Biochemist: The target is an Rhs family protein from Proteus mirabilis: MGTENHYDYDATGQLVGITDAGERHILLRRNRRGQVIARRDPAGHWLHFHYDTFGRMQALENEQGEQYRFEYDALHRLTDEHDLIGQQKHYQYDVMGNVTQIKTTPGPCVDTPIPLSPQVTTFGYDKVGRLLFRENADYRTEYLYQPLSVTLRPSPHGGMA

The starting design is a 63-residue minibinder: MSFSEFEFLLQKEFFESDDYEVEAEIDPDSGEKRLKIKNKKTGEIVYYTFQEAFNLYFILRHP

Structure prediction before any mutation:
């Protein structure tokens, strides 16, 4: 007997709710343009979403007014995220627009006996832009392709047909 | 123009289930990429632009 999510859609066909097998309800509120402007979690707390004129998410905001923020380049690609506790993510791209690096920097208020150093994940691609590997300090995932197949995530065996 | 594949994009892994089919395609009217989600039981189809799917990934995955 499988566990399945139930998806609710409005009259225009846009997602407005998710209920999981544990009867946890997530509600999505949209504006007249169809953008999700609020999410209500199963505990009844609201998260609000802010967009720029291009429809790109600029921030999500909790009930305390704290913001998770997003920054973009002139090509509309995500370059930076700033989470609620000051952790930052920075994205680098190759000339074809593929993500080549994500650098995660701990926030300035982190109190830890471990040295504060960025976490770096790198990505490699073939000549047609298919993902060949993803690597950080801890592990490397490699993707294998036949002429007509693609792997979207790593598997326990590290590849697919 | 190529675009990178992001494992956080809400394609097959996030929306696909026994009841829903998910495909990426090119919108014939705009020429832009979109995500097609089909309810297997009802045949209903919902389209999201890649920007909408990207936004939904953060909306649904953020704690």
């Amino acid at each position: 007997m499988g566990t399945e999510n139930h998806y609710d859609y409005d009259a225009t066909g846009q997602l407005v709710g998710i209920t999981d097998a544990g009867e946890r309800h997530i509600l999505l509120r949209r504006n007249r343009r169809g953008q999700v402007i609020a999410r209500r979690d199963p505990a009844g707390h609201w998260l609000h979403f802010h967009y720029d004129t291009f429809g790109r998410m600029q921030a999500l905001e909790n009930e305390q007014g704290e913001q998770y923020r997003f920054e973009y380049d002139a090509l509309h690609r995500l370059t930076d995220e700033h989470d609620l506790i000051g952790q930052q993510k920075h994205y680098q791209y190759d000339v074809m627009g593929n993500v080549t690096q994500i650098k995660t920097t701990p926030g300035p208020c982190v109190d830890t006996p471990i040295p504060l150093s960025p976490q770096v994940t790198t990505f490699g691609y073939d000549k047609v832009g298919r993902l060949l590997f993803r690597e950080n300090a801890d592990y490397r995932t490699e993707y294998l392709y036949q002429p007509l197949s693609v792997t979207l995530r790593p598997s326990p065996h590290g590849g697919m047909a | 123009m190529s675009f990178s594949e992001f494992e956080f994009l809400l394609q097959k892994e996030f929306f696909e289930s026994d009841d829903y089919e998910v495909e990426a395609e090119i919108d014939p009217d705009s020429g832009e990429k979109r995500l097609k989600i089909k309810n297997k039981k009802t045949g209903e189809i919902v389209y999201y632009t890649f920007q909408e799917a990207f936004n939904l990934y953060f909306i649904l995955r953020h704690p």

Where do they meet?

Structural biologist: On a surface of target strands and loops rich in aromatic and aliphatic residues. The binder's second helix lies against target Phe49, Tyr51, Met57 and Phe70, its strands reach target Tyr7 and Tyr9, and its tail hydrogen-bonds to target Arg39. All structures and binding outcomes here are computed, with no experiments behind them.

Biochemist: Binder Phe6, in the first helix, has no steady target contact. Should I prioritize Phe6Gly when choosing which binders to make?

Structural biologist: No particular reason; predicted binding is about the same. Glycine makes no steady contact either, so there may be little to lose, although the pose shifts. The parent sequence, meaning the best design so far, stays.

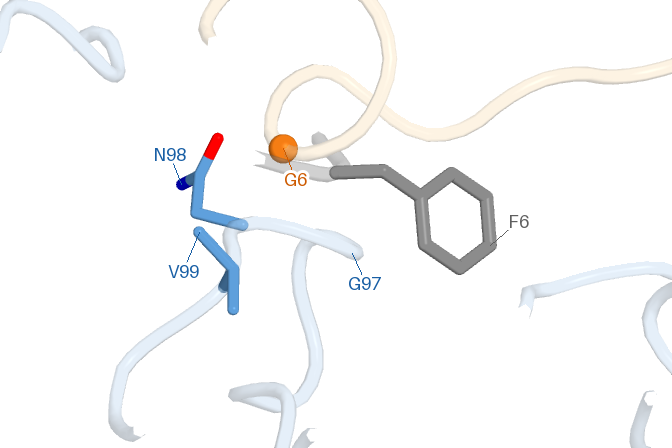
Phe6Gly near target Gly97, Asn98 and Val99, with the old binder overlaid on the new pose, the old side chain gray, the new residue orange and target residues blue. Here and below, any dashes link polar atoms that lie close in one sampled model; only those that persist from model to model count as bonds in the text.

Biochemist: In the second helix, binder Phe58 rests against target Phe70 and Glu81. What's the verdict on Phe58Leu?

Structural biologist: Favourable: predicted binding improves, and the edit is kept. Leucine contacts target Met57 and Phe70, while binder Arg61 gains a salt bridge to target Glu81. The smaller side chain probably fits this hydrophobic patch while leaving the carboxylate accessible, outweighing a few contacts lost nearby.

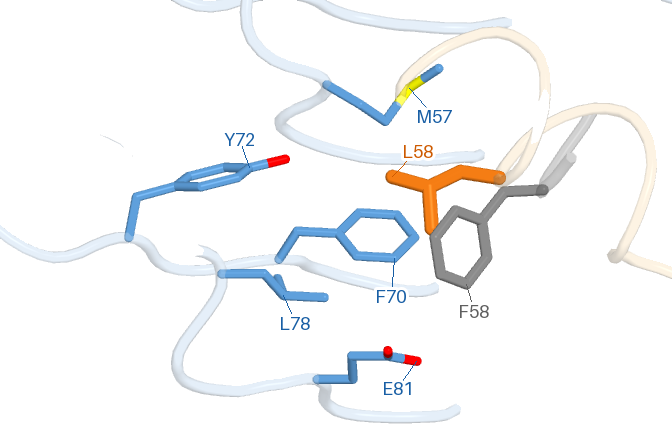
Phe58Leu beside target Met57, Phe70 and Glu81.

Biochemist: Binder Glu7 and Gln11, in the first helix, lack steady contacts. How does Glu7Phe + Gln11Val affect the thermodynamic favourability of binding?

Structural biologist: It is predicted to go up, so both join the parent sequence. Binder Phe7 meets target Leu78, Tyr91 and Val99, and binder Phe6 reaches target Phe123; the valine finds no partner. Removing a charge beside a hydrophobic patch may help, but this trial cannot separate the edits.

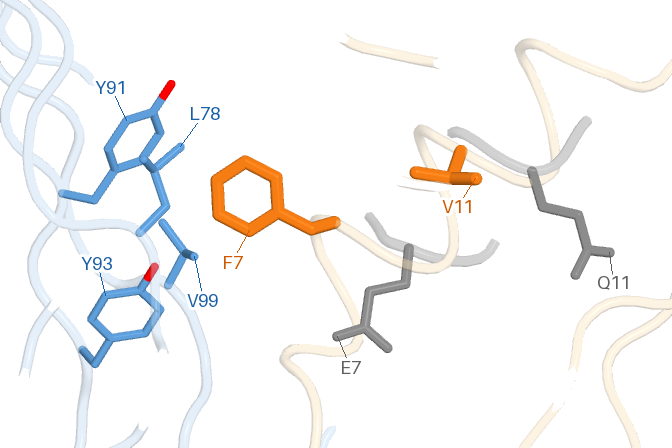
Glu7Phe + Gln11Val with target Leu78, Tyr91, Tyr93 and Val99.

Biochemist: His62, in the binder's tail, touches target Leu47 and Leu60, and its backbone bonds to target Arg39. Does His62Phe hurt binding?

Structural biologist: Yes, it hurts predicted binding and is dropped. Phenylalanine keeps the backbone bond and target Leu60, but trades target Leu47 for Tyr68. Histidine's smaller, polar ring may fit better.

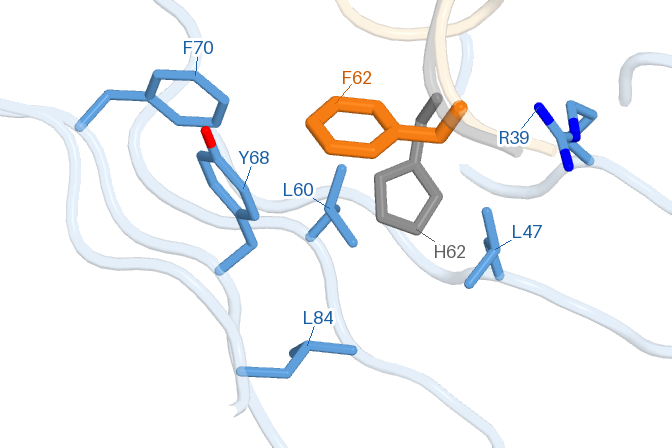
His62Phe among target Arg39, Leu47, Leu60 and Tyr68.

Biochemist: Binder Asp19, in a loop, lies near the like-charged target Glu4. Binder Asn55, in the second helix, touches target Tyr51 and hydrogen-bonds to the backbone of target Gly55 and Met57. Does Asp19Lys + Asn55Phe weaken or strengthen the association?

Structural biologist: It weakens the modelled association greatly, so neither is kept. The lysine only grazes target Glu4, Asn5 and His6. The phenylalanine lies against target Arg56 and Met57 without those hydrogen bonds, and binder Gln51 loses its hold on the same loop. Losing asparagine's bonds is a plausible cause, though the lysine could contribute.

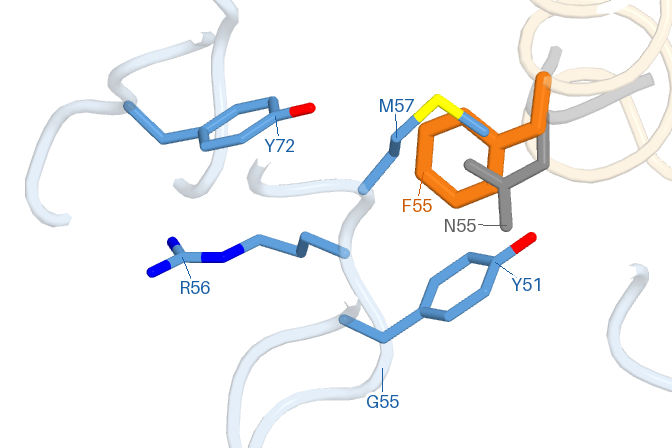
Asn55Phe beside target Tyr51, Gly55, Arg56 and Met57.

Biochemist: In the binder's second helix, Leu56 contacts target Leu15, and Arg61 pairs with target Glu81. Should I prioritize Leu56Met + Arg61Trp?

Structural biologist: No, keep the parent sequence; predicted binding falls. Methionine merely brushes target Arg30 and Val36, and tryptophan has no steady contact. The cost could come from the lost salt bridge, the lost leucine packing, or both.

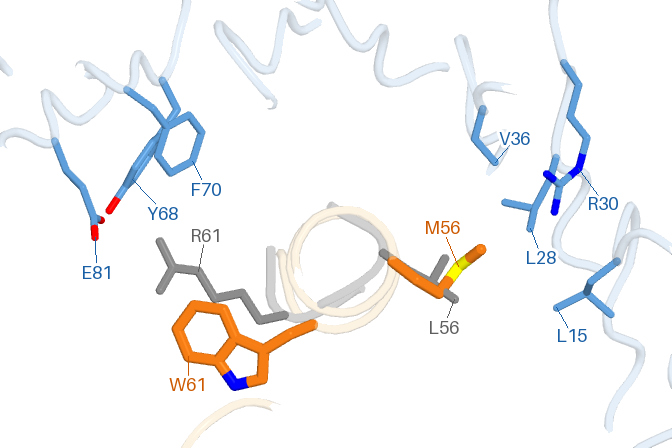
Leu56Met + Arg61Trp with target Leu15, Arg30, Val36 and Glu81.

Biochemist: Ser4, in the binder's opening loop, skims target Tyr93, Gly97 and Val99, while binder Leu56 still contacts target Leu15. What's the verdict on Ser4Arg + Leu56Phe?

Structural biologist: Unfavourable, with weaker predicted binding, so both are discarded. Phenylalanine adds target Leu28 and Val36, but arginine finds no stable partner. Binder Met1 makes new backbone bonds, and binder Phe7 loses target Val99. A rearranged amino terminus might offset the added packing, although either edit could be responsible.

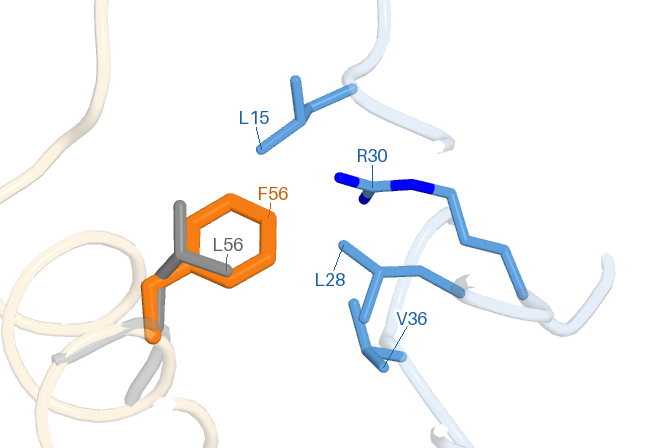
Leu56Phe near target Leu15, Leu28, Arg30 and Val36.

Biochemist: Binder Leu58 sits against target Met57 and Phe70. How does the reversal, Leu58Phe, affect the favourability of binding?

Structural biologist: It goes down in the prediction, so leucine stays. The ring again contacts target Phe70 and Glu81 and gives up target Met57. Both directions of the swap suggest that leucine suits this patch better.

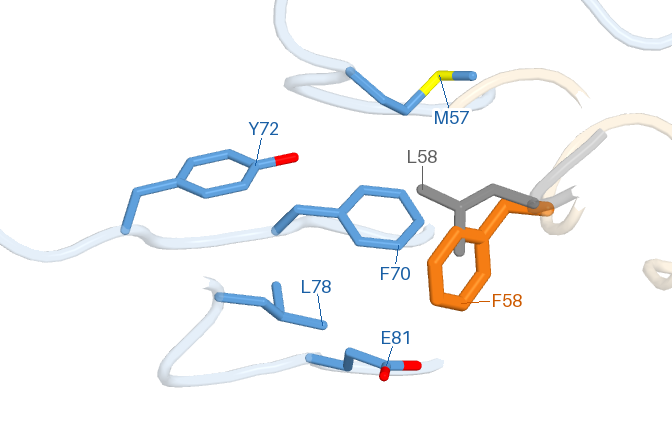
Leu58Phe beside target Met57, Phe70 and Glu81.

Biochemist: In the second helix, binder Glu52 has no lasting contact, and binder Arg61 bridges to target Glu81. Does Glu52Arg + Arg61Tyr hurt binding?

Structural biologist: Yes, predicted binding falls sharply, and both are dropped. The pose shifts, and tyrosine finds no steady partner. The new arginine hydrogen-bonds to target Gln14 and the backbone of target Gly34, but sits close to target Arg30. Charge repulsion and the missing salt bridge could each contribute.

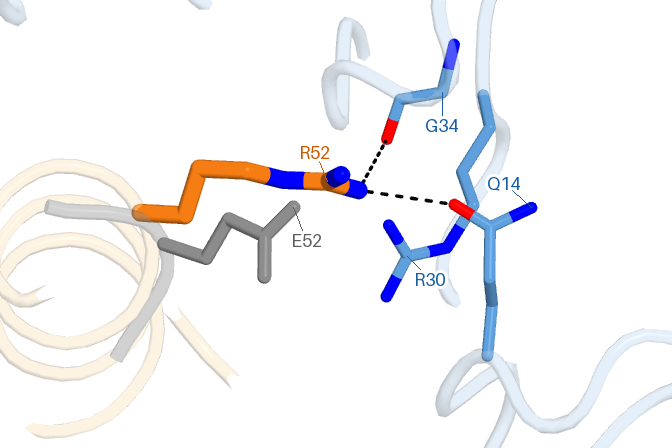
Glu52Arg near target Gln14, Arg30 and Gly34.

Biochemist: Binder Phe7 nestles against target Leu78, Tyr91 and Val99. Does Phe7Gln weaken or strengthen the association?

Structural biologist: Neither, in the prediction, and the parent sequence stands. Glutamine makes no steady contact, but binder Phe54 picks up target Leu78, perhaps compensating. The ring therefore looks dispensable, and the earlier gain may owe more to removing glutamate or to binder Val11.

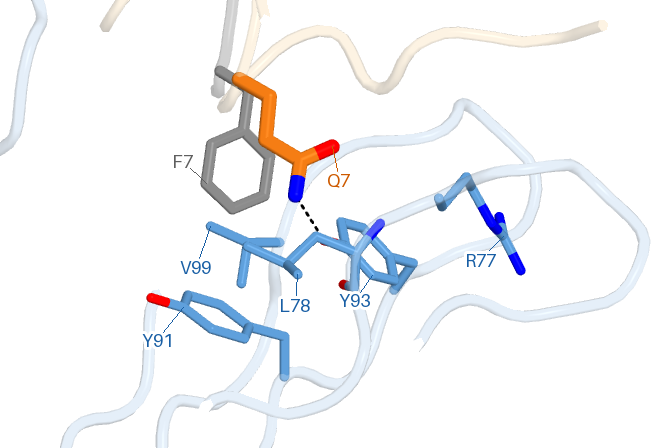
Phe7Gln beside target Leu78, Tyr91, Tyr93 and Val99.

Biochemist: The binder ends in Pro63, whose backbone hydrogen-bonds to target Arg39. Should I prioritize Pro63Gln?

Structural biologist: No, deprioritize it; expected binding falls, so proline stays. Glutamine only grazes target Ile26 and Arg39, the hydrogen bond disappears, and binder His62 loses target Leu47. Proline's rigidity probably helps hold the tail in position.

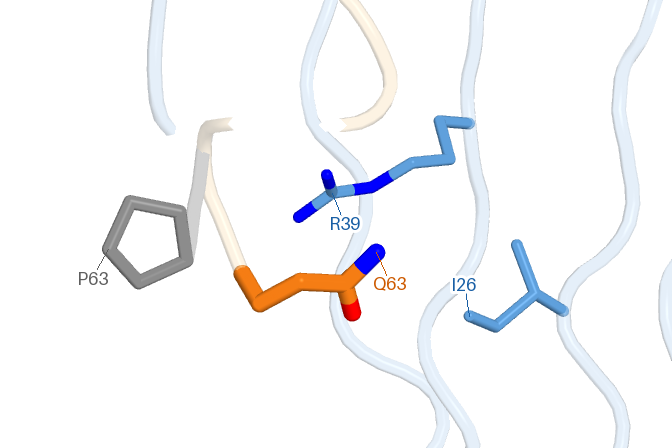
Pro63Gln next to target Ile26 and Arg39.

Biochemist: Binder Gln51, in the second helix, leans on target Gly55 and Arg56, while binder Arg61 pairs with target Glu81. What's the verdict on Gln51Thr + Arg61Tyr?

Structural biologist: Unfavourable, with much weaker predicted binding, so neither is carried forward. The variant cannot be placed reliably on the target, leaving no contacts to interpret. Every trial replacing binder Arg61 so far fares worse, which suggests the salt bridge matters, but each includes a second edit.

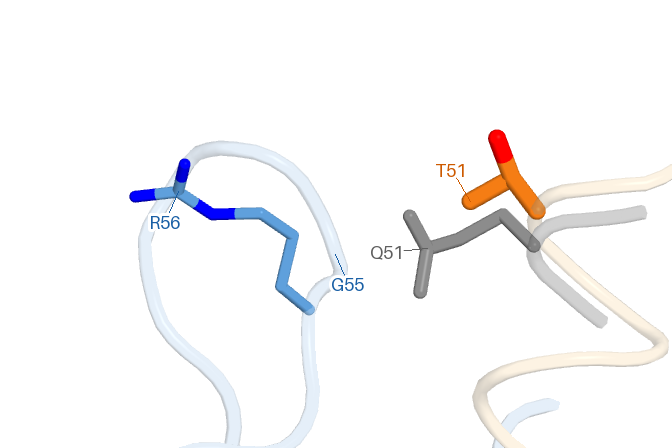
Gln51Thr near target Gly55 and Arg56, with the variant overlaid on the earlier design's pose.

Biochemist: Binder Leu60, late in the second helix, touches target Ile18. How is the favourability of binding affected by Leu60Trp?

Structural biologist: It is computed to go down, so leucine remains. Tryptophan spreads across target Ile18, Ile26, Leu28 and Arg39, yet binder Ile59 loses its packing against target Arg39, and binder Val46 loses target Tyr9. The bulky ring may gain its contacts at the expense of the surrounding fit.

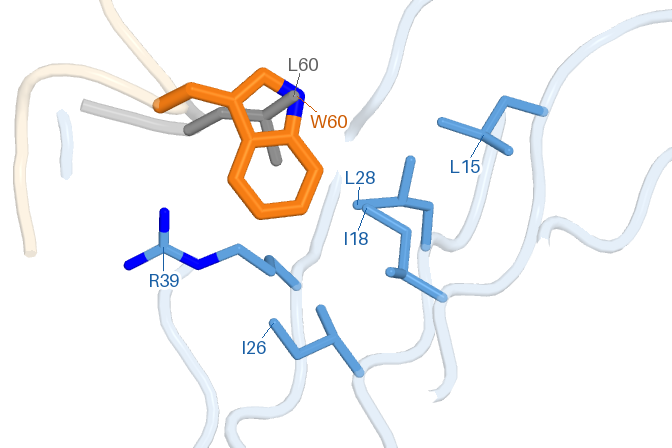
Leu60Trp among target Ile18, Ile26, Leu28 and Arg39.

Biochemist: Tyr48, in the binder's third strand, hydrogen-bonds to the backbone of target Leu15. Does Tyr48Lys hurt binding?

Structural biologist: No, predicted binding is essentially unchanged, and the parent sequence keeps tyrosine. Lysine gives up that bond and approaches the positive target Arg30, while binder Phe54 gains target Leu78. The changes may cancel, but the contacts don't clearly explain the tolerance.

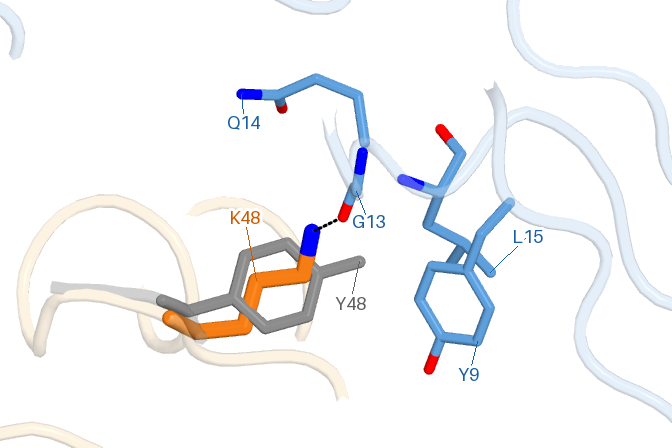
Tyr48Lys near target Tyr9, Gly13, Gln14 and Leu15.

Biochemist: Binder Asp18, in a loop, and binder Glu44, in the third strand, have no consistent target partners. Does Asp18Gly + Glu44Lys weaken or strengthen the association?

Structural biologist: It strengthens the modelled association, and both enter the parent sequence. Glycine makes no steady contact, but lysine lies against target Tyr9 and Gly13, while binder Val46 loses that tyrosine. Binder Asn39 now hydrogen-bonds to target Tyr9, binder Asp19 meets target Tyr7, and binder Ser2 forms a backbone bond with target His76. Lysine's long chain may suit the aromatic surface, and removing acids may ease repulsion from the target's acidic amino-terminal region. Neither edit can be credited alone.

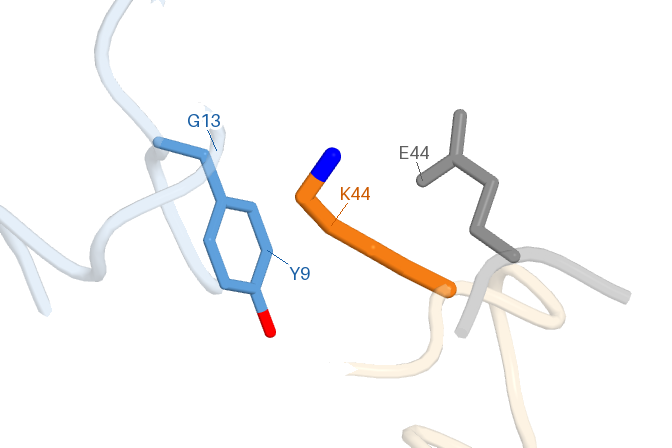
Glu44Lys beside target Tyr9 and Gly13.

Biochemist: Binder Ser4 now just brushes target Gly97. Should I prioritize Ser4Phe?

Structural biologist: No; predicted binding falls steeply, and serine stays. The ring finds no stable contact, and the pose shifts. The binder's first residues gain contacts with target Asn98 and Arg77, but binder Ser2 loses target His76 and binder Phe7 loses target Val99. As may be true of arginine here, a large side chain seems to disturb how the amino terminus sits.

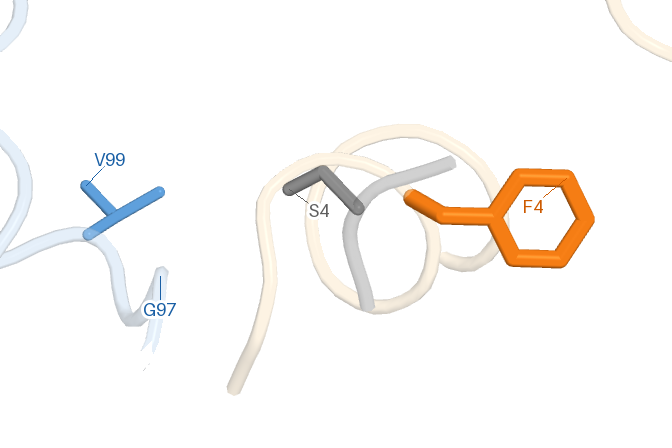
Ser4Phe near target Gly97 and Val99.

Biochemist: Which design comes out best overall?

Structural biologist: The one carrying Glu7Phe + Gln11Val + Asp18Gly + Glu44Lys + Phe58Leu. It is predicted to bind far better than the start, with a confidently modelled interface: MSFSEFFFLLVKEFFESGDYEVEAEIDPDSGEKRLKIKNKKTGKIVYYTFQEAFNLYLILRHP

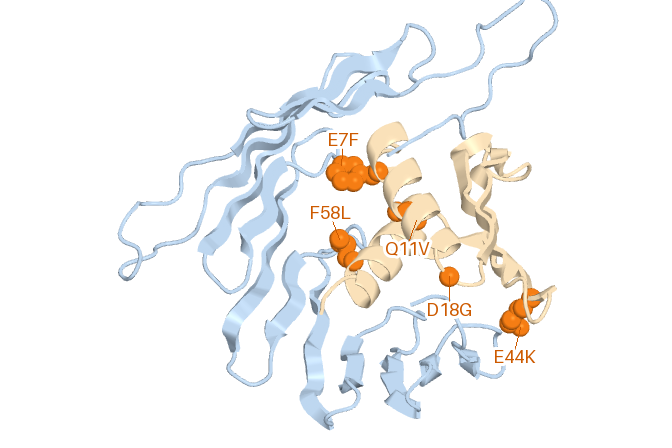
The whole final complex, with the target pale blue, the binder pale orange and the side chains that differ from the start as orange spheres.

Biochemist: So what does this target want from a binder?

Structural biologist: The predictions favour an interface built on the binder's second helix and tail. Aliphatic side chains at binder positions 58 and 59 cover target Val36, Phe49, Met57 and Phe70, with leucine at 58 the best-supported choice. Binder His62 and Pro63 present their backbone to target Arg39. Paired edits also argue, less firmly, for keeping the amides of binder Gln51 and Asn55 at the loop around target Gly55, leucine at binder position 56, and the positive binder Arg61 opposite target Glu81.

Around that core, the predictions favour uncharged residues at binder positions 7 and 11, glycine at 18 together with lysine at 44, and a small residue at 4. They point away from large aromatic replacements at binder positions 4, 58, 60 and 62, and probably at 55 and 61, even where a ring would touch more of the target.